# Reading the interface of a minibinder for the RecR Toprim domain

The target is the Toprim domain of recombination protein RecR from Lactobacillus helveticus.

Target sequence: TTIMVVEQPKDLMAFEEMGEYDGLYHVLHGVLSPMDGIGPEEINIKSLITRLQKNDDVKEVILALNSTPEGESTAMYISKLIKPAEIKVTRLAAGLS

Starting binder sequence: MSRRERRRRRELRRILRELLEVLMEDDADYLRENLKEYLKENKNNPKAEEDYREKVLKYYRSLLLLIDPTDDVEEIIEELFEDFFRRIKQ

Folding the sequences together gives this model.
């Protein structure tokens, strides 16, 4: 089972319209932001971790976050949290470094 | 605390430290430029730099506390944050 992680519901709708993805979604409803005071408790990161812990049939997580500094920070944080598990992590939006 | 628990705590602390270092490195250029803009927008506030510092500190603390809500997080922050903040001020 594959879960695609997106920032907002509109991103989910865009991927659904493309019709090339047939897995599940997880919508964060935001990105990590030091200056806006948005930490992992303010967006659906904890629920993602809980979802993965409760569902051992998830073998791949696709990080489809925007190529912004905040999107990159969010993707990096999530990737580091779940890489120790036997879950393949793929990033679709390769950001400029 | 058992020998096994002590080993697990040391390994978790090492992992949290590495995580913080990677996240800080990834964010450094962004935070440096953001600080410059923040100070410019807040030039009449003599505490602007300290306010910015506290926001960034609180942010990194929250990232680590989600993983490990223990006092080890504060120790890791104390070891790494001052040097990091000094670098982004340059």
């Amino acid at each position: 089972t594959t879960i695609m992680v997106v920032e907002q519901p509109k991103d989910l709708m865009a991927f659904e319209e493309m019709g090339e993805y047939d897995g599940l979604y997880h919508v964060l409803h935001g990105v990590l932001s030091p200056m806006d005071g948005i930490g992992p408790e303010e967006i659906n990161i904890k629920s993602l971790i809980t979802r993965l812990q409760k569902n051992d049939d998830v073998k791949e997580v696709i990080l489809a976050l925007n190529s912004t500094p905040e999107g990159e920070s969010t993707a990096m944080y999530i990737s580091k949290l779940i890489k120790p598990a036997e879950i393949k992590v793929t990033r679709l939006a390769a950001g400029l470094s | 605390m058992s020998r096994r628990e002590r080993r697990r705590r040391r390994e978790l602390r090492r992992i949290l430290r590495e995580l913080l270092e990677v996240l800080m490195e990834d964010d450094a250029d962004y935070l440096r430029e953001n600080l410059k803009e923040y100070l410019k927008e807040n030039k009449n506030n003599p505490k602007a730099e300290e306010d910015y510092r506290e926001k960034v500190l609180k942010y990194y603390r929250s990232l680590l506390l989600l993983i490990d809500p223990t006092d080890d997080v504060e120790e890791i922050i104390e070891e790494l944050f001052e040097d990091f903040f000094r670098r982004i001020k340059q």

Every structure here is computed, and every outcome is inferred from those models rather than measured.

## D26H

D26, on the binder's first helix, only grazes target E72, S73 and M76. What happens when it becomes histidine?

The edit is expected to enhance affinity greatly, and this mutant becomes the running best. H26 packs against those same residues and hydrogen-bonds to target E72 and S73, while binder L19 and Y30 gain packing on target Y77 and E70, respectively. Removing a negative charge beside acidic E72 probably helps the helix settle.

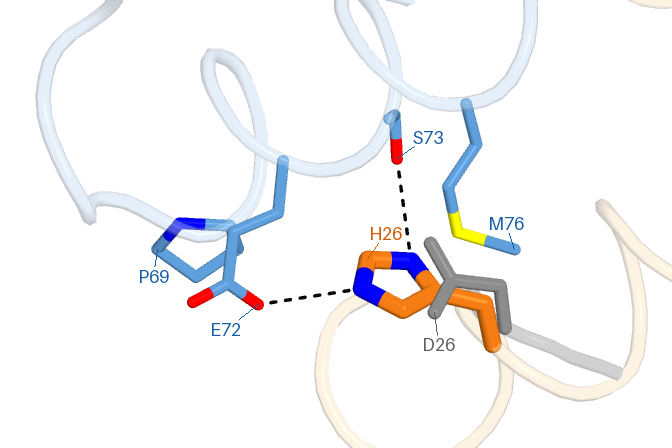
D26H beside target P69, E72, S73 and M76, with the old side chain gray, the new one orange and target residues blue. Dashes in these pictures mark polar contacts in a single prediction; some don't hold up in repeat predictions, and the text doesn't count them.

## L19R and Y59N

Binder L19 rests on target Y77 and K80, while Y59, on the second helix, lies against the target loop at L32, S33 and P34. How do arginine at 19 and asparagine at 59 fare?

Together they are expected to reduce affinity sharply. The binder adopts a different pose, with R19 forming a salt bridge to target E72, and N59 touching P34 and hydrogen-bonding to its backbone. These polar links apparently cannot replace the lost packing, though neither edit can be blamed alone.

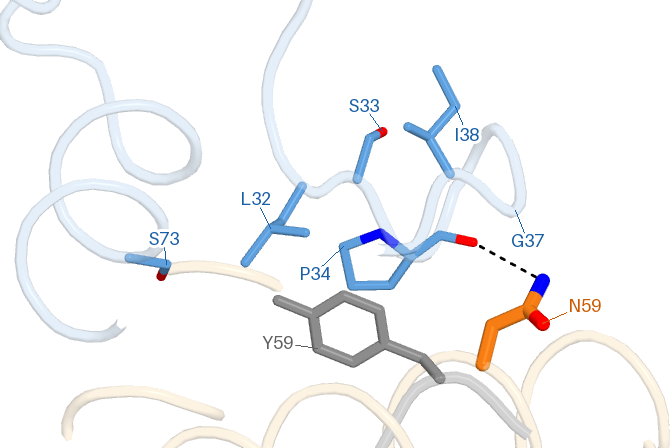
Y59N with target L32, S33, P34, G37, I38 and S73.

## Y59M

What if binder Y59 alone changes, offering methionine to target L32, S33 and P34?

This mutant is expected to reduce affinity greatly. M59 holds only P34. New packing appears around target P34 and M35, but binder H26 and Y30 lose their hydrogen bonds to target E72 and E70. A flexible chain probably supports the loop less well than a broad ring does.

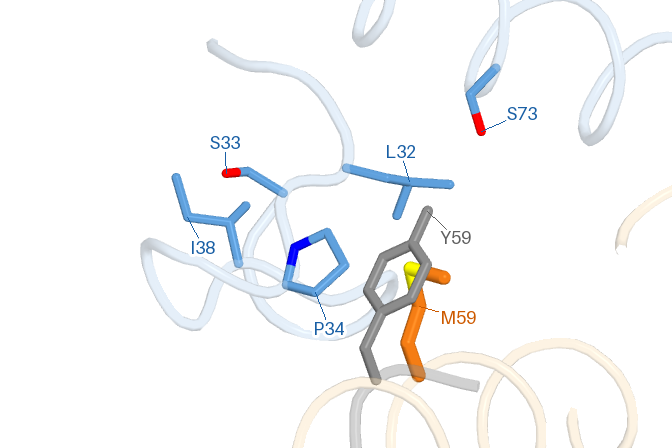
Y59M with target L32, S33, P34, I38 and S73.

## S62N

S62, on the binder's second helix, brushes target G39 and P40. What does asparagine do here?

It is expected to reduce affinity. N62 only skims P40, and binder N34 replaces Y38 against target M35. The larger side chain may fit awkwardly beside the loop, but the contacts give no clear explanation.

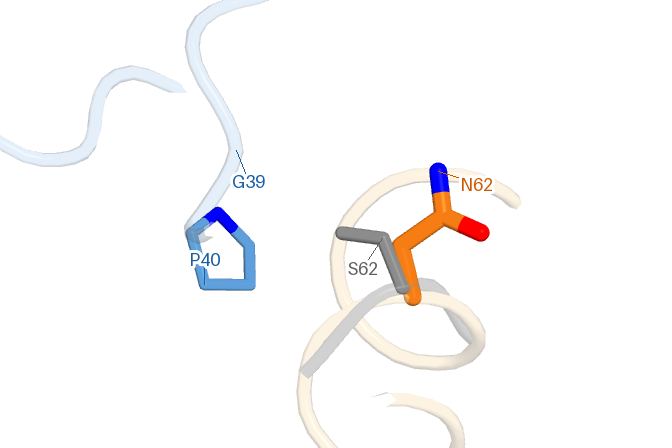
S62N beside target G39 and P40.

## H26V

Binder H26 packs against target E72, S73 and M76 and hydrogen-bonds to E72 and S73. How does valine compare?

Affinity is expected to stay about the same, and the running best keeps histidine. V26 and nearby binder V22 both lean on target M76. The histidine's hydrogen bonds therefore look dispensable, and the earlier gain may have come mostly from replacing aspartate with an uncharged residue that packs.

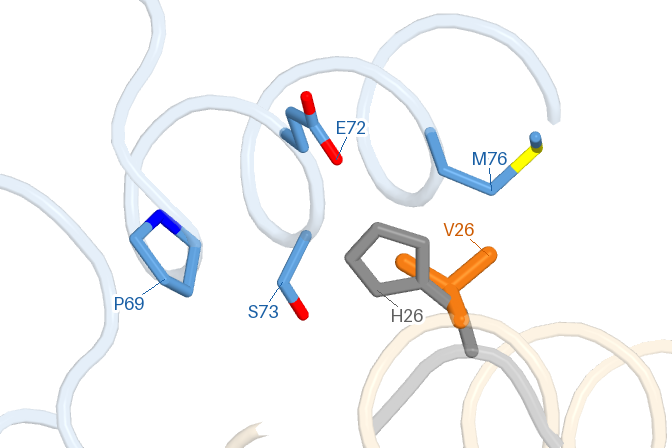
H26V with target P69, E72, S73 and M76.

## E82D

E82 sits on the binder's third helix and makes no lasting contact with the target. Does shortening it to aspartate matter?

The edit is expected to leave affinity essentially unchanged and is not carried forward. D82 keeps the charge and likewise stays clear of the target, which probably explains the indifference.

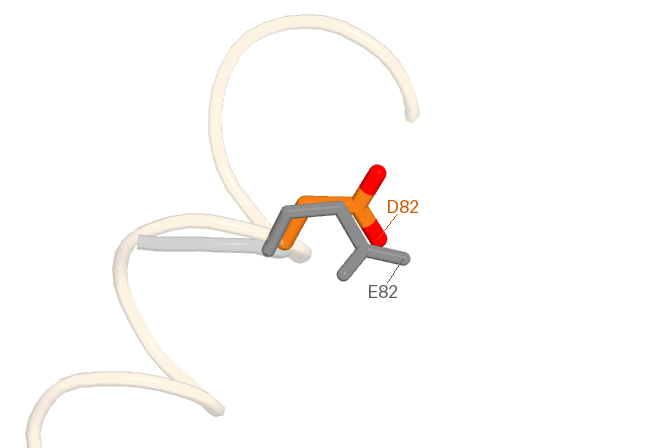
E82D, with no target residue near enough to draw.

## L63I

L63, on the binder's second helix, nestles among target L32, P40 and Y77, and its backbone hydrogen-bonds to Y77. What follows from swapping it for its isomer, isoleucine?

The swap is expected to reduce affinity severely, and the binder can no longer be placed with confidence. Isoleucine branches closer to the backbone, so a plausible reading is that this site needs leucine's shape as well as its hydrophobicity.

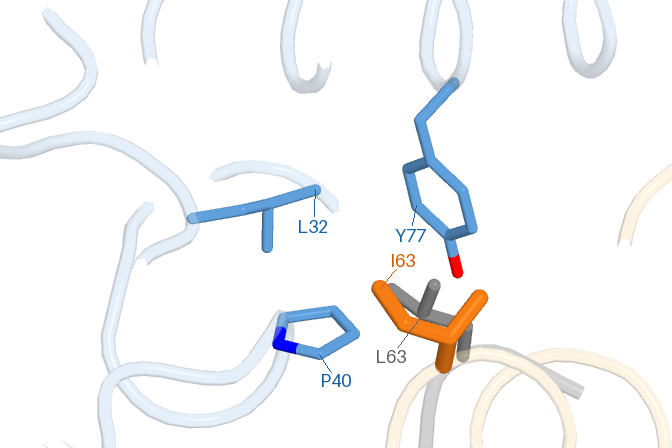
L63I with target L32, P40 and Y77.

## L31K

On the binder's first helix, L31 touches target P34. How does lysine serve in its place?

L31K is expected to reduce affinity greatly, and no reliable binding arrangement emerges. Proline presents a nonpolar ring, which would offer little compensation for burying a charged amine against it.

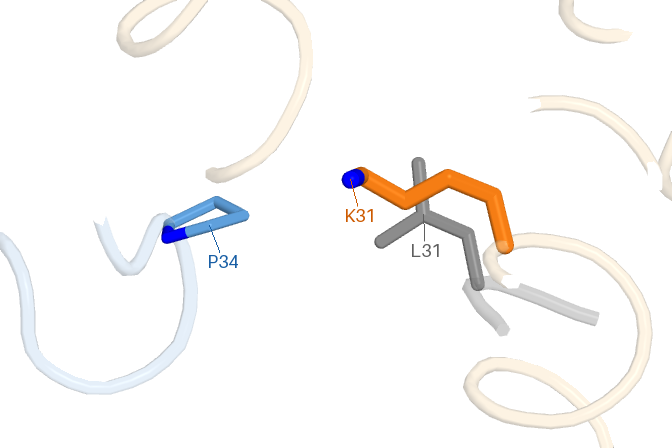
L31K beside target P34.

## K55V and Y59L

On the binder's second helix, K55 lies against target M35, and Y59 covers target L32, S33 and P34. What comes of putting valine at 55 and leucine at 59?

The pair is expected to reduce affinity steeply. The modelled complex is too uncertain for contacts to be read, and this mutant cannot show which edit is responsible.

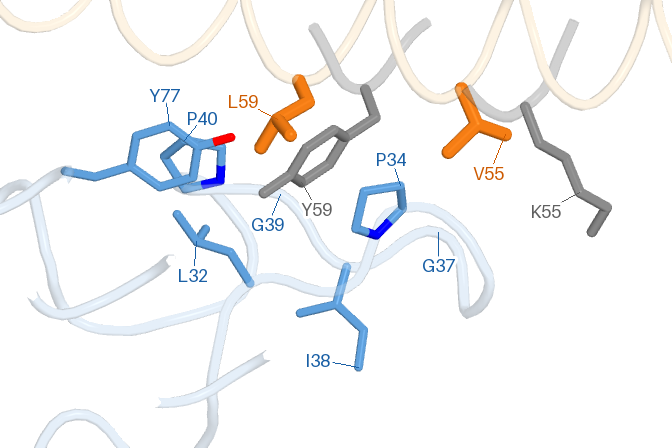
Y59L and K55V with target L32, P34, G37, I38, G39, P40 and Y77.

## Y59L

With binder K55 left intact, how does leucine do in Y59's place against target L32, S33 and P34?

By itself, the edit is expected to reduce affinity greatly, again leaving no dependable pose. It is thus enough to account for the previous result, though K55V remains untested alone. Like methionine, leucine is hydrophobic but lacks the flat face that the loop seems to prefer.

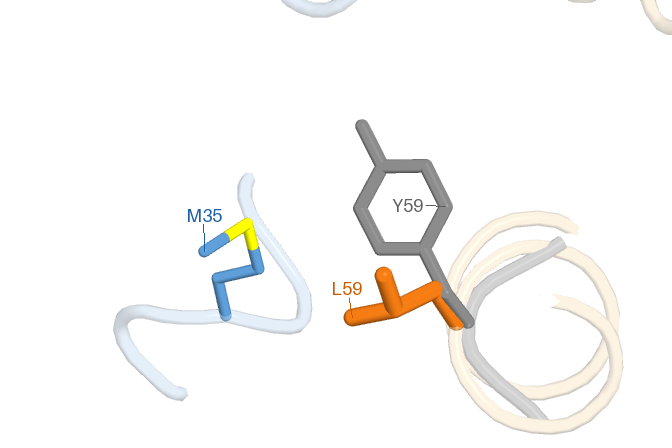
Y59L with target M35, the running best superimposed on the mutant's pose.

## L23V and L31F

Along the binder's first helix, L23 meets target M76 and Y77, and L31 meets target P34. What if the former shrinks to valine while the latter grows to phenylalanine?

This combination is expected to reduce affinity by a wide margin. F31 still contacts P34, but V23 scarcely reaches M76. Binder Y30 also lets go of target E70, and binder Y59 of target S33. Lost reach at 23 is one possible cause, and crowding at 31 is another.

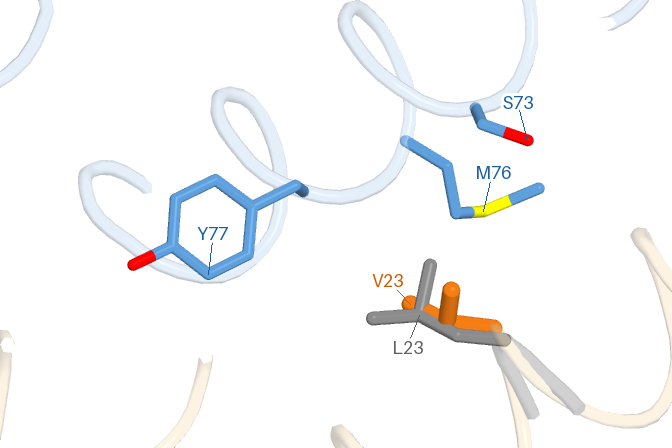
L23V with target S73, M76 and Y77.

## L23W and Y38L

Binder L23 sits against target M76 and Y77, while Y38, farther along the same helix, touches target M35. How do tryptophan at 23 and leucine at 38 perform?

They are expected to reduce affinity. W23 keeps the leucine's partners, while L38 leaves M35, which gains contacts with binder N34 and K55. Binder L19 loses target Y77, and binder H26 its hydrogen bond to target E72. The bulky tryptophan may nudge the helix, but its effect is not isolated.

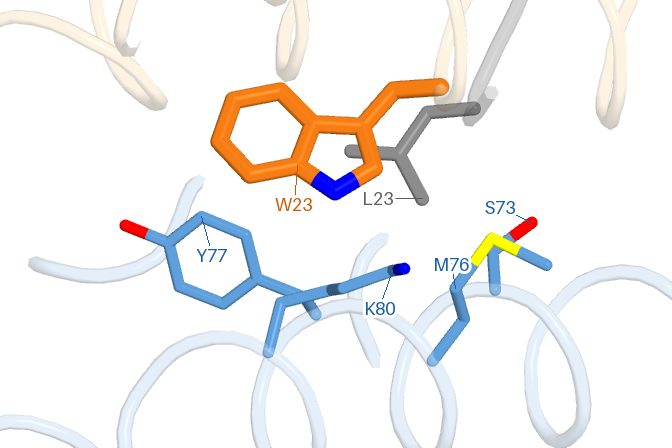
L23W with target S73, M76, Y77 and K80.

## Y38H

What happens when only binder Y38, the tyrosine touching target M35, changes to histidine?

Little change in affinity is expected, so the running best retains tyrosine. H38 makes no steady contact, and binder N34 takes up packing against M35. The contact from position 38 seems replaceable, which hints that L23W was the costlier edit in the previous mutant.

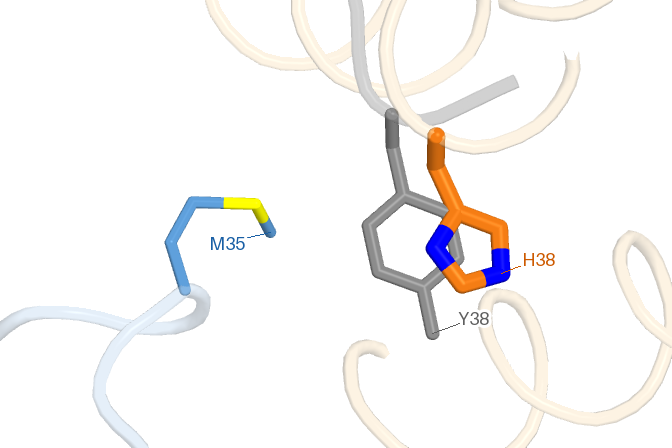
Y38H beside target M35.

## L66F

L66, on the binder's second helix, contacts target P40, K46 and Y77. How does phenylalanine fit there?

L66F is expected to enhance affinity and joins D26H in the running best. F66 keeps the old partners and also reaches target E41 and I45, while binder I67 gains target Y77. Binder N34 again replaces Y38 at target M35. The ring probably fills space between the target's helices that leucine leaves open.

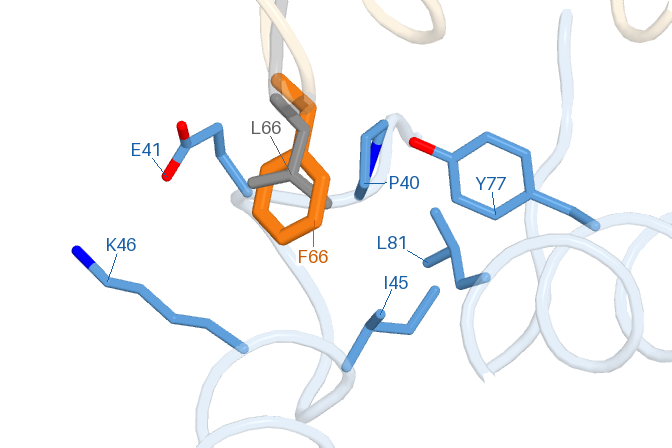
L66F with target P40, E41, I45, K46, Y77 and L81.

## I15F and Y52F

Binder I15, on the first helix, has no persistent target contact, and Y52, on the second, rests on target M35. What results from making both phenylalanine?

This mutant is expected to enhance affinity, and both edits pass into the running best. F15 reaches target K80, F52 stays on M35, and binder Y30 now touches M35 too. A ring along the lysine's hydrocarbon stem could help, as could a less polar neighbor for the methionine, but the credit cannot be divided.

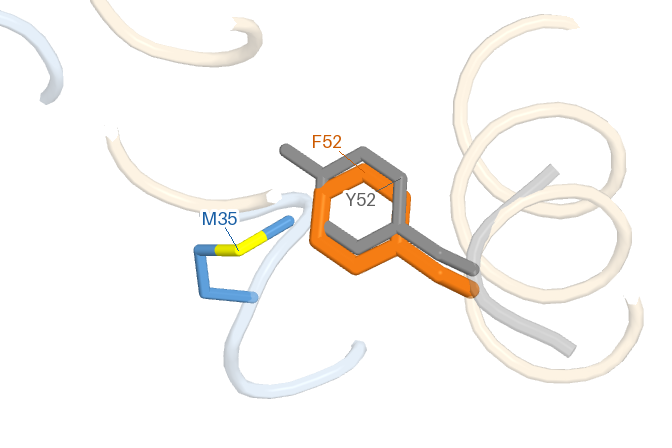
Y52F beside target M35.

## Y59R

Binder Y59 still spans target L32, S33 and P34. How does arginine, long and flat at its tip, behave there?

It is expected to reduce affinity drastically, and the prediction finds no convincing placement. A charged group on a flexible stem is probably a poor substitute for an aromatic ring against leucine and proline.

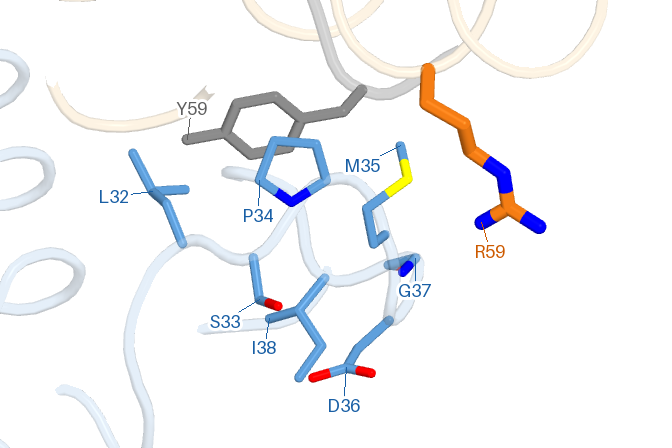
Y59R with target L32, S33, P34, M35, D36, G37 and I38.

## Y59D

And what of aspartate in place of binder Y59, facing the same target L32, S33 and P34?

This edit too is expected to reduce affinity greatly, with the binder's position left uncertain. Since both charges and several neutral side chains fare badly, the likely common problem is the missing ring.

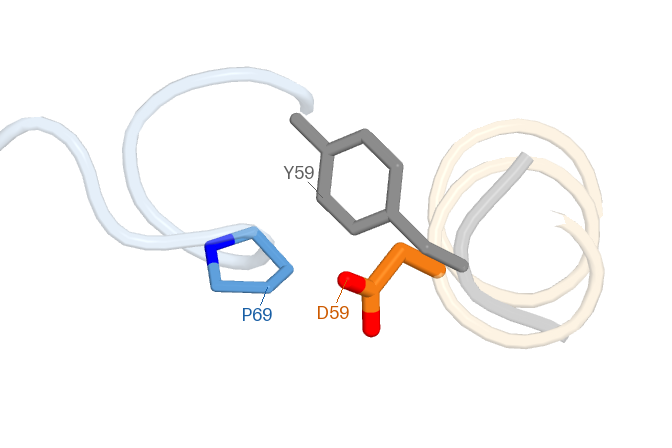
Y59D with target P69, the running best overlaid on the mutant's pose.

## H26I and Y59W

Binder H26 now packs against target P69, E72, S73 and M76 and hydrogen-bonds to E72, while binder Y59 covers target L32, S33 and P34. What do isoleucine at 26 and tryptophan at 59 bring?

Affinity is expected to hold roughly level, and neither edit is kept. I26 contacts E72, S73 and M76. W59 preserves the tyrosine's packing and adds hydrogen bonds to the backbone of target S33 and I38. This fits a need for an aromatic ring at 59, although the edits could be offsetting each other.

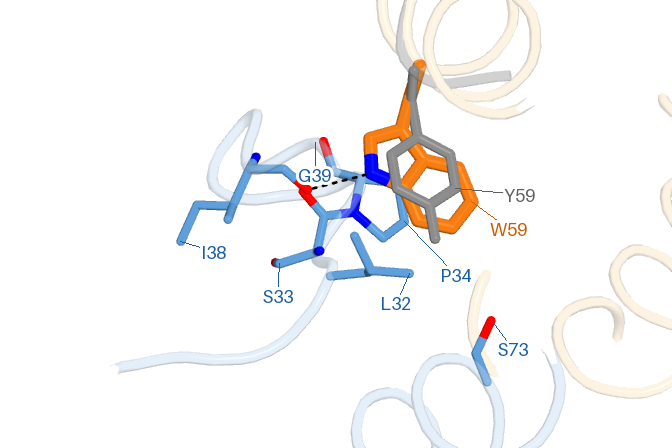
Y59W with target L32, S33, P34, I38, G39 and S73.

## K55R and I67V

Binder K55 now touches target P34 and M35 and hydrogen-bonds to the M35 backbone, while binder I67 meets target Y77 and L81. How do arginine at 55 and valine at 67 compare?

They are expected to leave affinity about where it is, so the running best stands. R55 keeps its hold on M35, but V67 only brushes Y77 and L81. Binder F15 gains target L81, and binder E18 forms a salt bridge with target K80, possibly making up the difference.

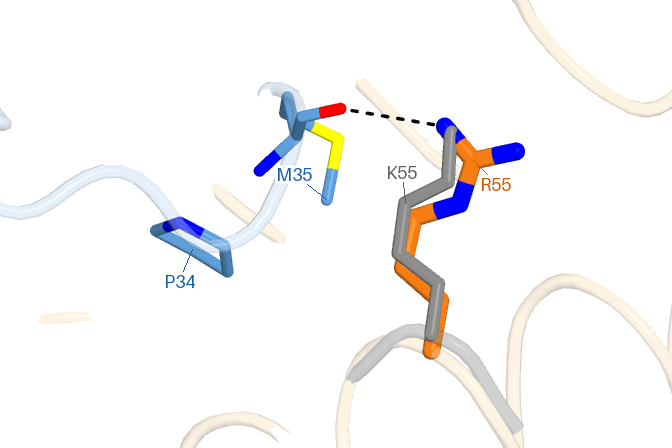
K55R beside target P34 and M35.

## The overall best design

The best design carries I15F, D26H, Y52F and L66F, a set that is expected to enhance affinity greatly over the start. Its interface is predicted with confidence.

Final binder sequence: MSRRERRRRRELRRFLRELLEVLMEHDADYLRENLKEYLKENKNNPKAEEDFREKVLKYYRSLLLFIDPTDDVEEIIEELFEDFFRRIKQ

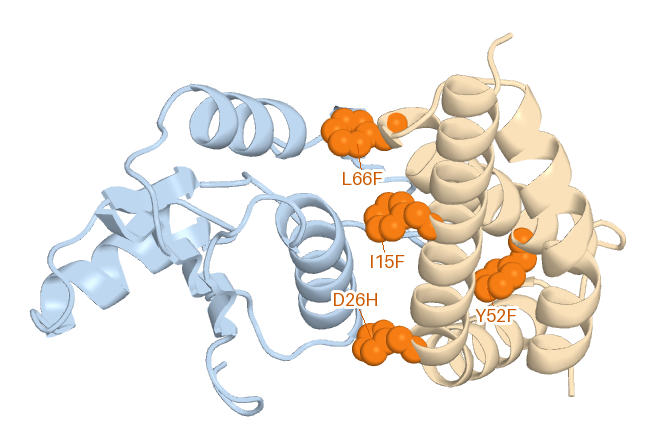
The whole final complex, with the target pale blue, the binder pale orange and side chains that differ from the start as orange spheres.

## What this target wants from a binder

Against the target loop from L32 to M35, the predictions favor a large aromatic residue at binder position 59. Tyrosine serves, as does tryptophan alongside H26I, whereas every nonaromatic replacement tried fares far worse. They also favor keeping leucine at binder positions 31 and 63, avoiding lysine at the former and even isoleucine at the latter.

Along the target helix bearing E72, M76 and Y77, the models prefer an uncharged residue such as histidine or valine at binder position 26, and disfavor aspartate. Leucine remains the safest choice at 23, although its smaller and larger replacements appear only with other edits.

Phenylalanine is favored at binder position 66, where it reaches from target P40 and I45 across to Y77, and as a pair at 15 and 52, facing target K80 and M35. Serine is preferred to asparagine at 62. The predictions leave more freedom at binder positions 38 and 82, and tolerate conservative edits made together at 55 and 67.